The site on this ArsR family transcriptional regulator from Corynebacterium renale posed a mixed chemical problem: a mostly helical surface where greasy side chains lay beside charged ones. A nanobody had to cover the first kind without burying the second unpaired.

Target sequence: MPYSSRGDSVSPASVLLSAISSPLRMQLIFLLADGNRTVGEMVQAVAKSQPLVSQNLKILKETGVVTCTRQGRAMIYHLNKTSVLDLIALAHKIAVEESPSLEDF

Starting nanobody: DVQLVESGGGVVQPGGSLRLSCVASGYSISYLSTGWYRQAPGKEREKVAHIYLLGFTEYADSAKGRFTISRDESKNTVYLQMNSLRPEDTAAYYCRATRPSRGLEYWGQGTLVTVSS

The two are predicted to dock like this:
């Protein structure tokens, strides 16, 4: 394993958070929460290149956040771990909370 | 329990503008996926515009460049600004909100938009 980073056993939480942290990947998750879609439909919705969208869908698929199925000649993507929506919402809520008072330290 | 109330519909000349409002109660729109749909007589209901969690927006082709969806979290309200209105925009307009992780869906009562001379 001559690579710079070991395949160390990071927590499954760390893997999941890494997969959903990208703004593009969050947009793909939101689209799929609203309905199943082809890659082409998602490309149109996010206005990014198809190779970039496909690469980011692969990341989400590898962690099980999304899945895909074949329907005829089309590959249809599905949101699988729907609880990531609650996680993103909580992360946003935390990020916008007011900072603790400086008197508290 | 989430409730949605639309307003702002009316009769307008071609080329005119209207702003639709959807006031939510019972839950913060910051954590809802919210959109506008429309249904003309004899047609299927269609999505017009959508605003997702964190503010990402999506528009139908028929709305791009003319309509803008936005929200004001302090008023718990989602807006649809409709400019350059055409007779084919005549429809009942409905606000829809979802809590996708919960599988919960809410619809407003609708507001009528008529574009005619």
């Amino acid at each position: 394993m001559p690579y710079s980073s070991r395949g160390d056993s990071v927590s499954p939480a760390s893997v999941l958070l890494s997969a959903i942290s990208s703004p593009l990947r969050m947009q793909l998750i939101f689209l799929l929460a609203d309905g199943n879609r082809t890659v082409g439909e998602m490309v149109q919705a996010v206005a990014k290149s198809q190779p970039l969208v496909s690469q980011n869908l692969k990341i989400l698929k590898e962690t099980g956040v999304v899945t895909c199925t074949r329907q005829g000649r089309a590959m249809i993507y599905h949101l699988n771990k729907t609880s990531v929506l609650d996680l993103i919402a909580l992360a946003h809520k935390i990020a916008v909370e007011e900072s603790p008072s400086l008197e508290d330290f | 329990d989430v409730q949605l109330v639309e307003s702002g519909g009316g009769v307008v000349q071609p080329g005119g503008s209207l702003r639709l409002s959807c006031v939510a109660s019972g839950y913060s729109i910051s954590y809802l996926s919210t959109g506008w749909y429309r249904q003309a007589p004899g047609k299927e209901r269609e999505k017009v515009a959508h605003i997702y969690l964190l503010g990402f927006t999506e528009y139908a082709d028929s709305a791009k460049g003319r309509f803008t969806i936005s929200r004001d979290e302090s008023k718990n309200t989602v807006y649809l600004q409709m400019n350059s209105l055409r007779p084919e925009d005549t429809a009942a307009y409905y606000c829809r909100a979802t809590r996708p992780s919960r599988g919960l869906e809410y619809w407003g009562q609708g507001t009528l938009v008529t574009v005619s001379s």

Residues are numbered sequentially along each chain, not by an antibody scheme. All structures here were modelled, and every effect on binding is a prediction drawn from them.

## Round 1: P100F + S101P

The P100F + S101P mutant looked like a large step backward in predicted binding. In CDR3, Pro100 had rested on target Leu85, and Ser101 had hydrogen-bonded to target Asp86. The variant could not be docked reliably. Proline lacks serine's hydroxyl and phenylalanine needs more room, but neither edit was tested alone.

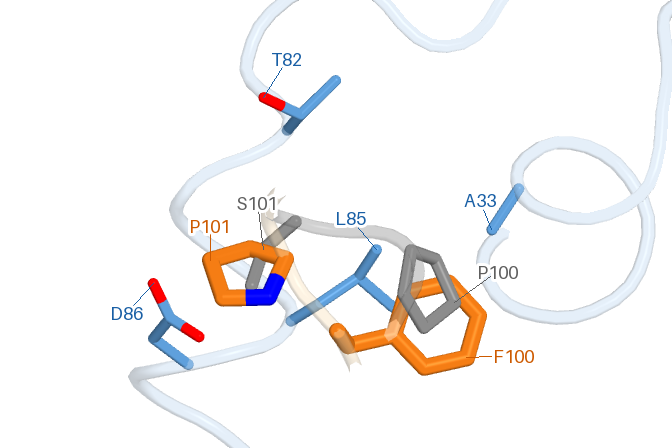
P100F + S101P laid onto the earlier pose near target Ala33, Thr82, Leu85 and Asp86, with old side chains gray, new ones orange and target residues blue. The close-ups each come from a single predicted structure, whose polar contacts are dashed; the description keeps to bonds found in a majority of the models.

## Round 2: F56L

With F56L, the binder was predicted to bind far more weakly than the best design so far, still the starting one. Phe56 in CDR2 had lain against target Gln27 and Leu31, whereas the leucine variant found no convincing placement. Greasiness alone was apparently insufficient there.

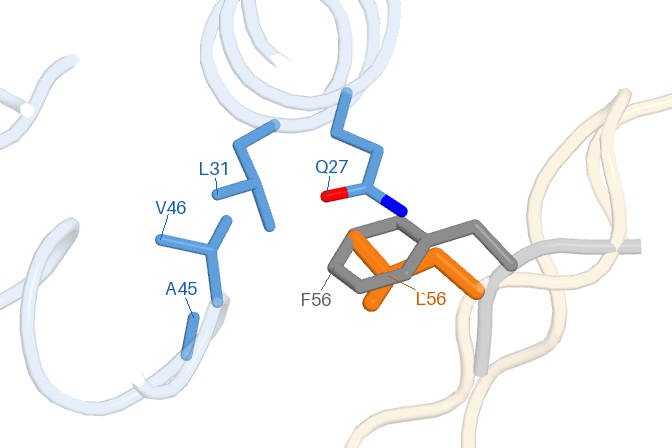
F56L with target Gln27, Leu31, Ala45 and Val46.

## Round 3: E58W

Once E58W was introduced, the modelled binding loosened. Glu58 in CDR2 had formed a salt bridge with target Arg37, despite lying near the like-charged target Asp34. Tryptophan traded that for contact with target Ala45. Binder Tyr52 also lost its hydrogen bond to Arg37, and binder Tyr31 left target Ala89. The charge pair seemed worth more than the added bulk.

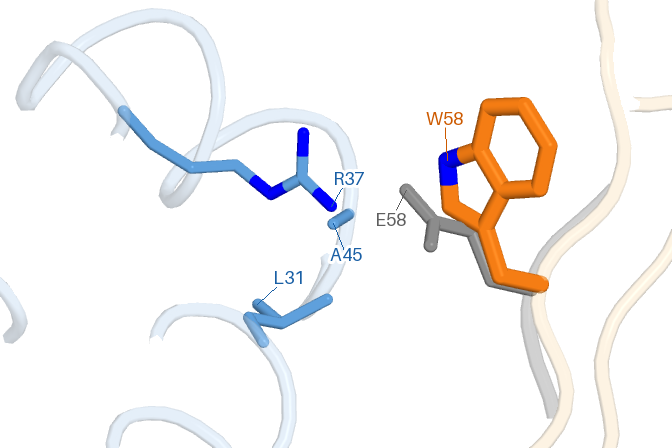
E58W with target Leu31, Arg37 and Ala45.

## Round 4: Y52R

The Y52R variant was expected to bind much worse. Tyr52 in CDR2 had covered target Phe30, Leu31 and Asp34 while hydrogen-bonding to Asp34 and Arg37. Arginine still touched Asp34 and bonded to its backbone, but gave up the hydrophobic contacts and brought positive charge near Arg37. The binder shifted, breaking the salt bridge from its framework Lys47 to Asp34.

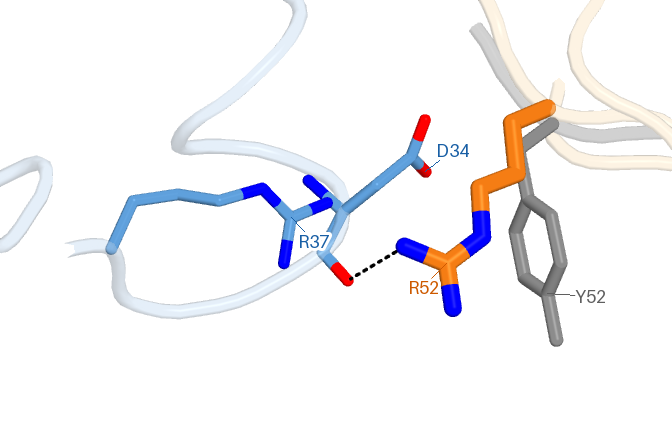
Y52R with target Asp34 and Arg37, the old binder laid onto the new pose.

## Round 5: L54F

For L54F, the computed verdict was a gain. Leu54 in CDR2 had touched target Phe30 and His92; phenylalanine kept both and reached Met26 and Ile88, probably filling that hydrophobic patch more completely. Binder Phe56 also picked up target Ala45 and Val46. The edit was carried forward.

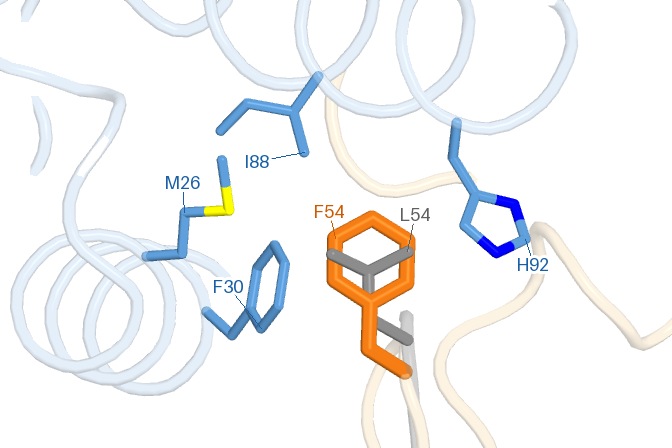
L54F with target Met26, Phe30, Ile88 and His92.

## Round 6: F54W

Set against the new best design so far, F54W was predicted to bind far more weakly. Phenylalanine had fitted among target Met26, Phe30, Ile88 and His92, but tryptophan yielded no trustworthy complex. Its double ring may have exceeded the available space.

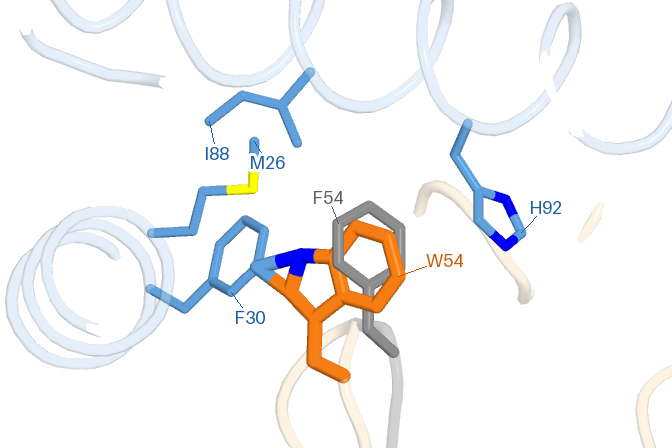
F54W with target Met26, Phe30, Ile88 and His92.

## Round 7: Y31L

The Y31L mutant looked like a setback in the models. Tyr31 in CDR1 had lain against target Ala89 and Lys93 and, by this stage, hydrogen-bonded to His92. Leucine, shorter and without a hydroxyl, only grazed His92.

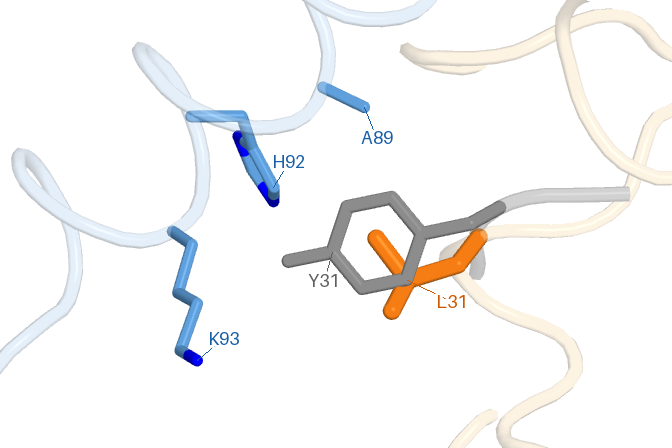
Y31L with target Ala89, His92 and Lys93.

## Round 8: R96L

With R96L, predicted binding was weaker than for the best design so far. Arg96 in CDR3 had formed a salt bridge with target Asp34, while leucine made no lasting contact. Removing one of that carboxylate's positive partners was the likely cost.

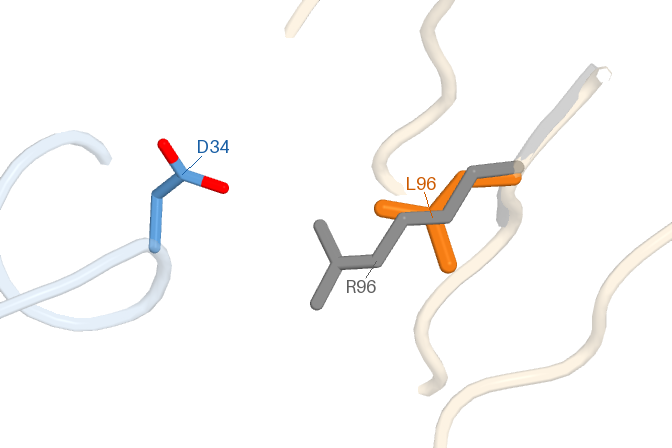
R96L with target Asp34.

## Round 9: T34I

Once T34I was in place, the binder was expected to bind about as before. Neither threonine nor isoleucine at this CDR1 position consistently touched the target, which fitted the neutral result. The edit was not kept.

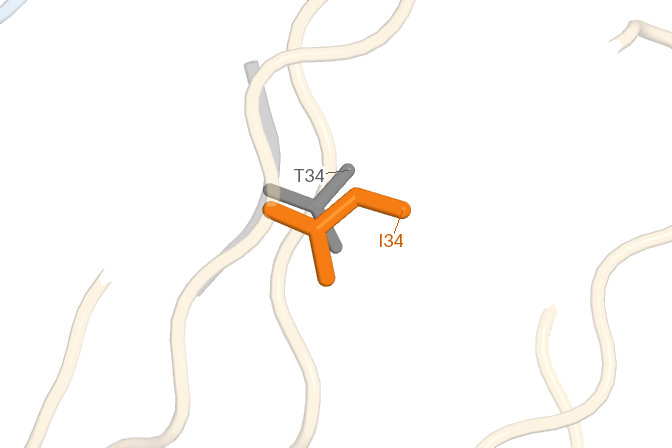
T34I, with no target residue close enough to be drawn.

## Round 10: H50N

The H50N variant came out with better predicted binding. His50 in CDR2 had only brushed target Asp34, and asparagine made no persistent contact, so the contacts did not explain the gain. Asn50 was carried forward.

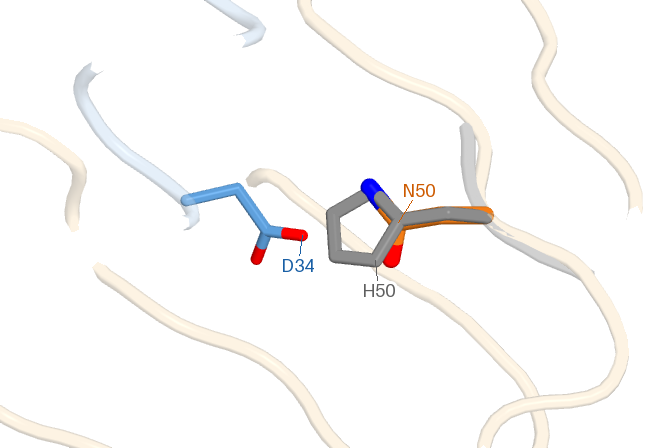
H50N with target Asp34.

## Round 11: L53M + P100A

For L53M + P100A, the modelled verdict was a gain. In CDR2, Leu53 had by then been touching only target Phe30; flexible methionine kept that contact and added Ala89. In CDR3, position 100 moved from target Leu85 to Ala33. Either change could have helped, and both were carried forward.

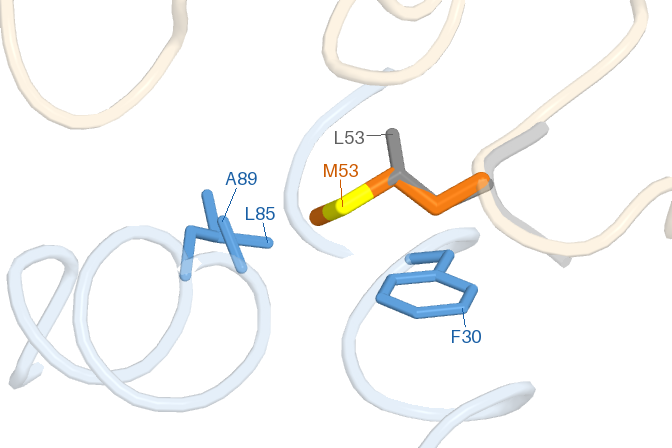
L53M with target Phe30, Leu85 and Ala89.

## Round 12: F54I + F56Y

Next to the best design so far, F54I + F56Y was computed to bind far more weakly. Ile54 left phenylalanine's patch for target Gln27 and Leu31, which Phe56 had covered. Tyr56 retained only target Ala45, adding a hydrogen bond to its backbone. The whole binder shifted, and its Lys47 lost the salt bridge to target Asp34. The two edits' effects could not be separated.

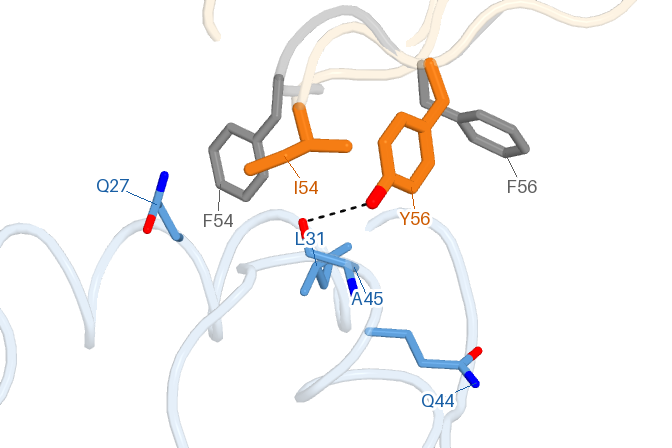
F54I + F56Y with target Gln27, Leu31, Gln44 and Ala45, the old binder laid onto the new pose.

## Round 13: F54Q

The F54Q mutant looked like a step down in predicted affinity. Glutamine merely skimmed target Met26, Phe30, Ile88 and His92, where the ring had sat closely, and binder Tyr31 lost its hold on His92. A polar amide was probably a poor match for this largely nonpolar patch.

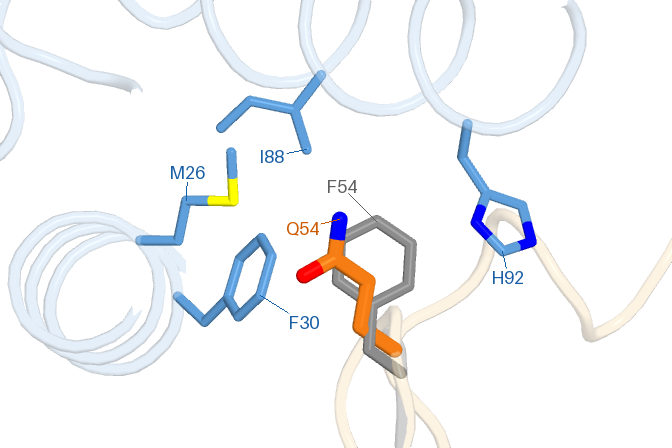
F54Q with target Met26, Phe30, Ile88 and His92.

## Round 14: Y31N + F54L

With Y31N + F54L, the binder was expected to bind more weakly. Asn31 scarcely reached target Ala89 and lost tyrosine's contacts with His92 and Lys93. Leu54 kept target Phe30 and His92 but surrendered Met26 and Ile88. This reversed round 5, though the asparagine's share of the loss remained unknown.

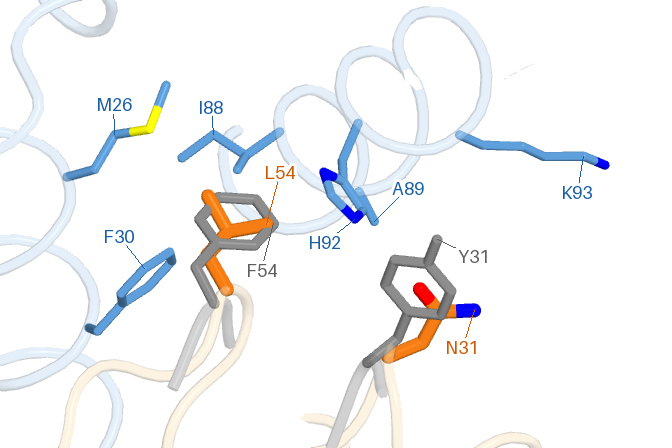
Y31N + F54L with target Met26, Phe30, Ile88, Ala89, His92 and Lys93.

## Round 15: F54G

Once F54G was made, the modelled binding became much looser. Glycine left target Met26, Phe30, Ile88 and His92 without a partner at this position, and binder Tyr31 lost its hydrogen bond to His92. Added backbone flexibility may have compounded the lost packing.

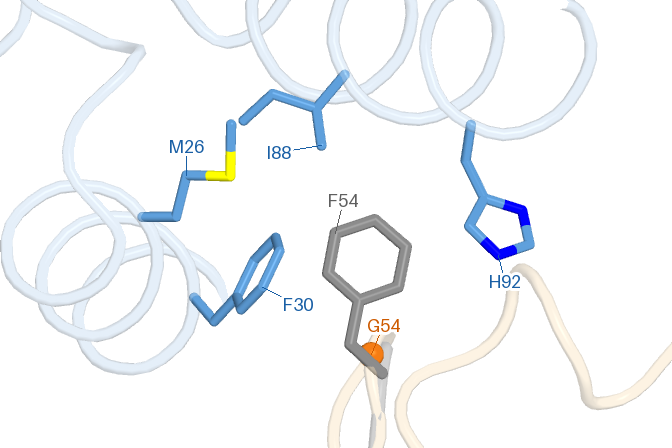
F54G with target Met26, Phe30, Ile88 and His92.

## Round 16: Y31L + F56N

The Y31L + F56N variant was predicted to bind far worse. Leu31 on the binder kept only target Ala89. Asn56 just grazed target Gln27, abandoning Leu31, Ala45 and Val46. Y31L alone had cost less in an earlier background, suggesting that removing the ring at 56 added to the damage.

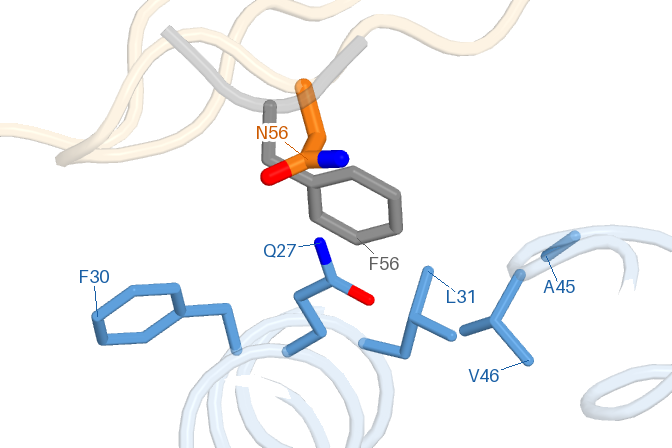
F56N with target Gln27, Phe30, Leu31, Ala45 and Val46.

## Round 17: M53F

For M53F, the computed verdict was a loss. Phenylalanine kept methionine's contacts with target Phe30 and Ala89 and added Ile88 and His92. However, binder Tyr31 lost Ala89 and its hydrogen bond to His92, and binder Tyr52 lost target Leu31. The ring seemed to gain ground by crowding its neighbours.

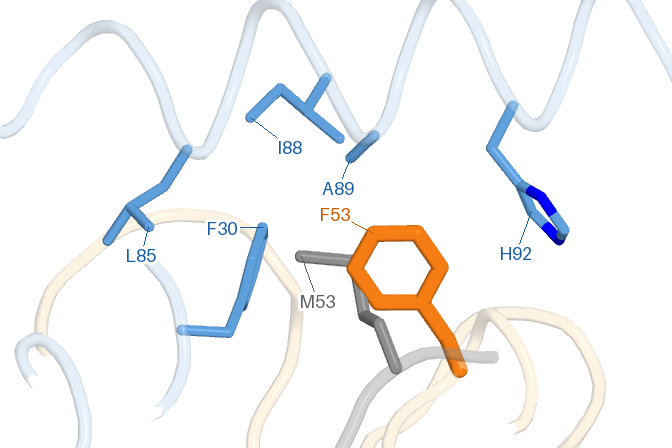
M53F with target Phe30, Leu85, Ile88, Ala89 and His92.

## What the target wanted

The best design overall came from round 11 and carried H50N + L53M + L54F + P100A. It was predicted to bind far better than the start, with a confidently modelled interface.

Final sequence: DVQLVESGGGVVQPGGSLRLSCVASGYSISYLSTGWYRQAPGKEREKVANIYMFGFTEYADSAKGRFTISRDESKNTVYLQMNSLRPEDTAAYYCRATRASRGLEYWGQGTLVTVSS

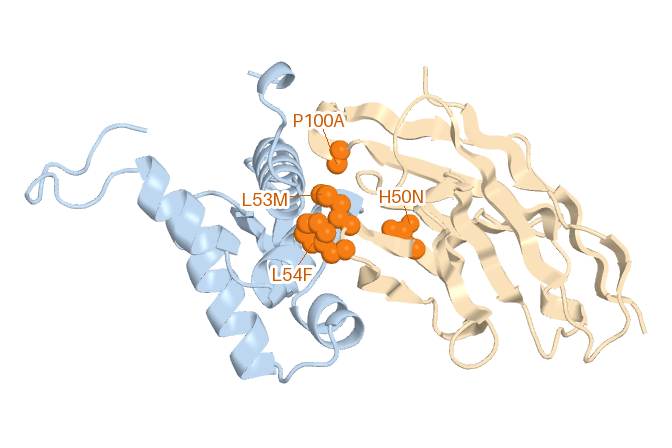
The final complex, target pale blue and binder pale orange, with side chains that differ from the start as orange spheres.

The predictions favored an aromatic core in CDR2. Binder Phe54 suited target Met26, Phe30, Ile88 and His92 better than larger, smaller or polar replacements, and binder Phe56 covered target Gln27, Leu31, Ala45 and Val46. Tyrosines served where packing met hydrogen bonding: binder Tyr52 at target Phe30, Asp34 and Arg37, and binder Tyr31 at target His92.

Around that core, the models favored complementary charges, with binder Arg96 and Lys47 facing target Asp34 and binder Glu58 facing target Arg37. Binder Ser101 kept its hydrogen bond to target Asp86. Methionine at 53 and alanine at 100 were supported as a pair, and asparagine at 50 helped for unclear reasons. The changes to avoid were stripping the rings at 31, 52, 54 or 56, trading salt bridges for hydrophobic side chains, and forcing in extra bulk such as Trp54 or Phe53.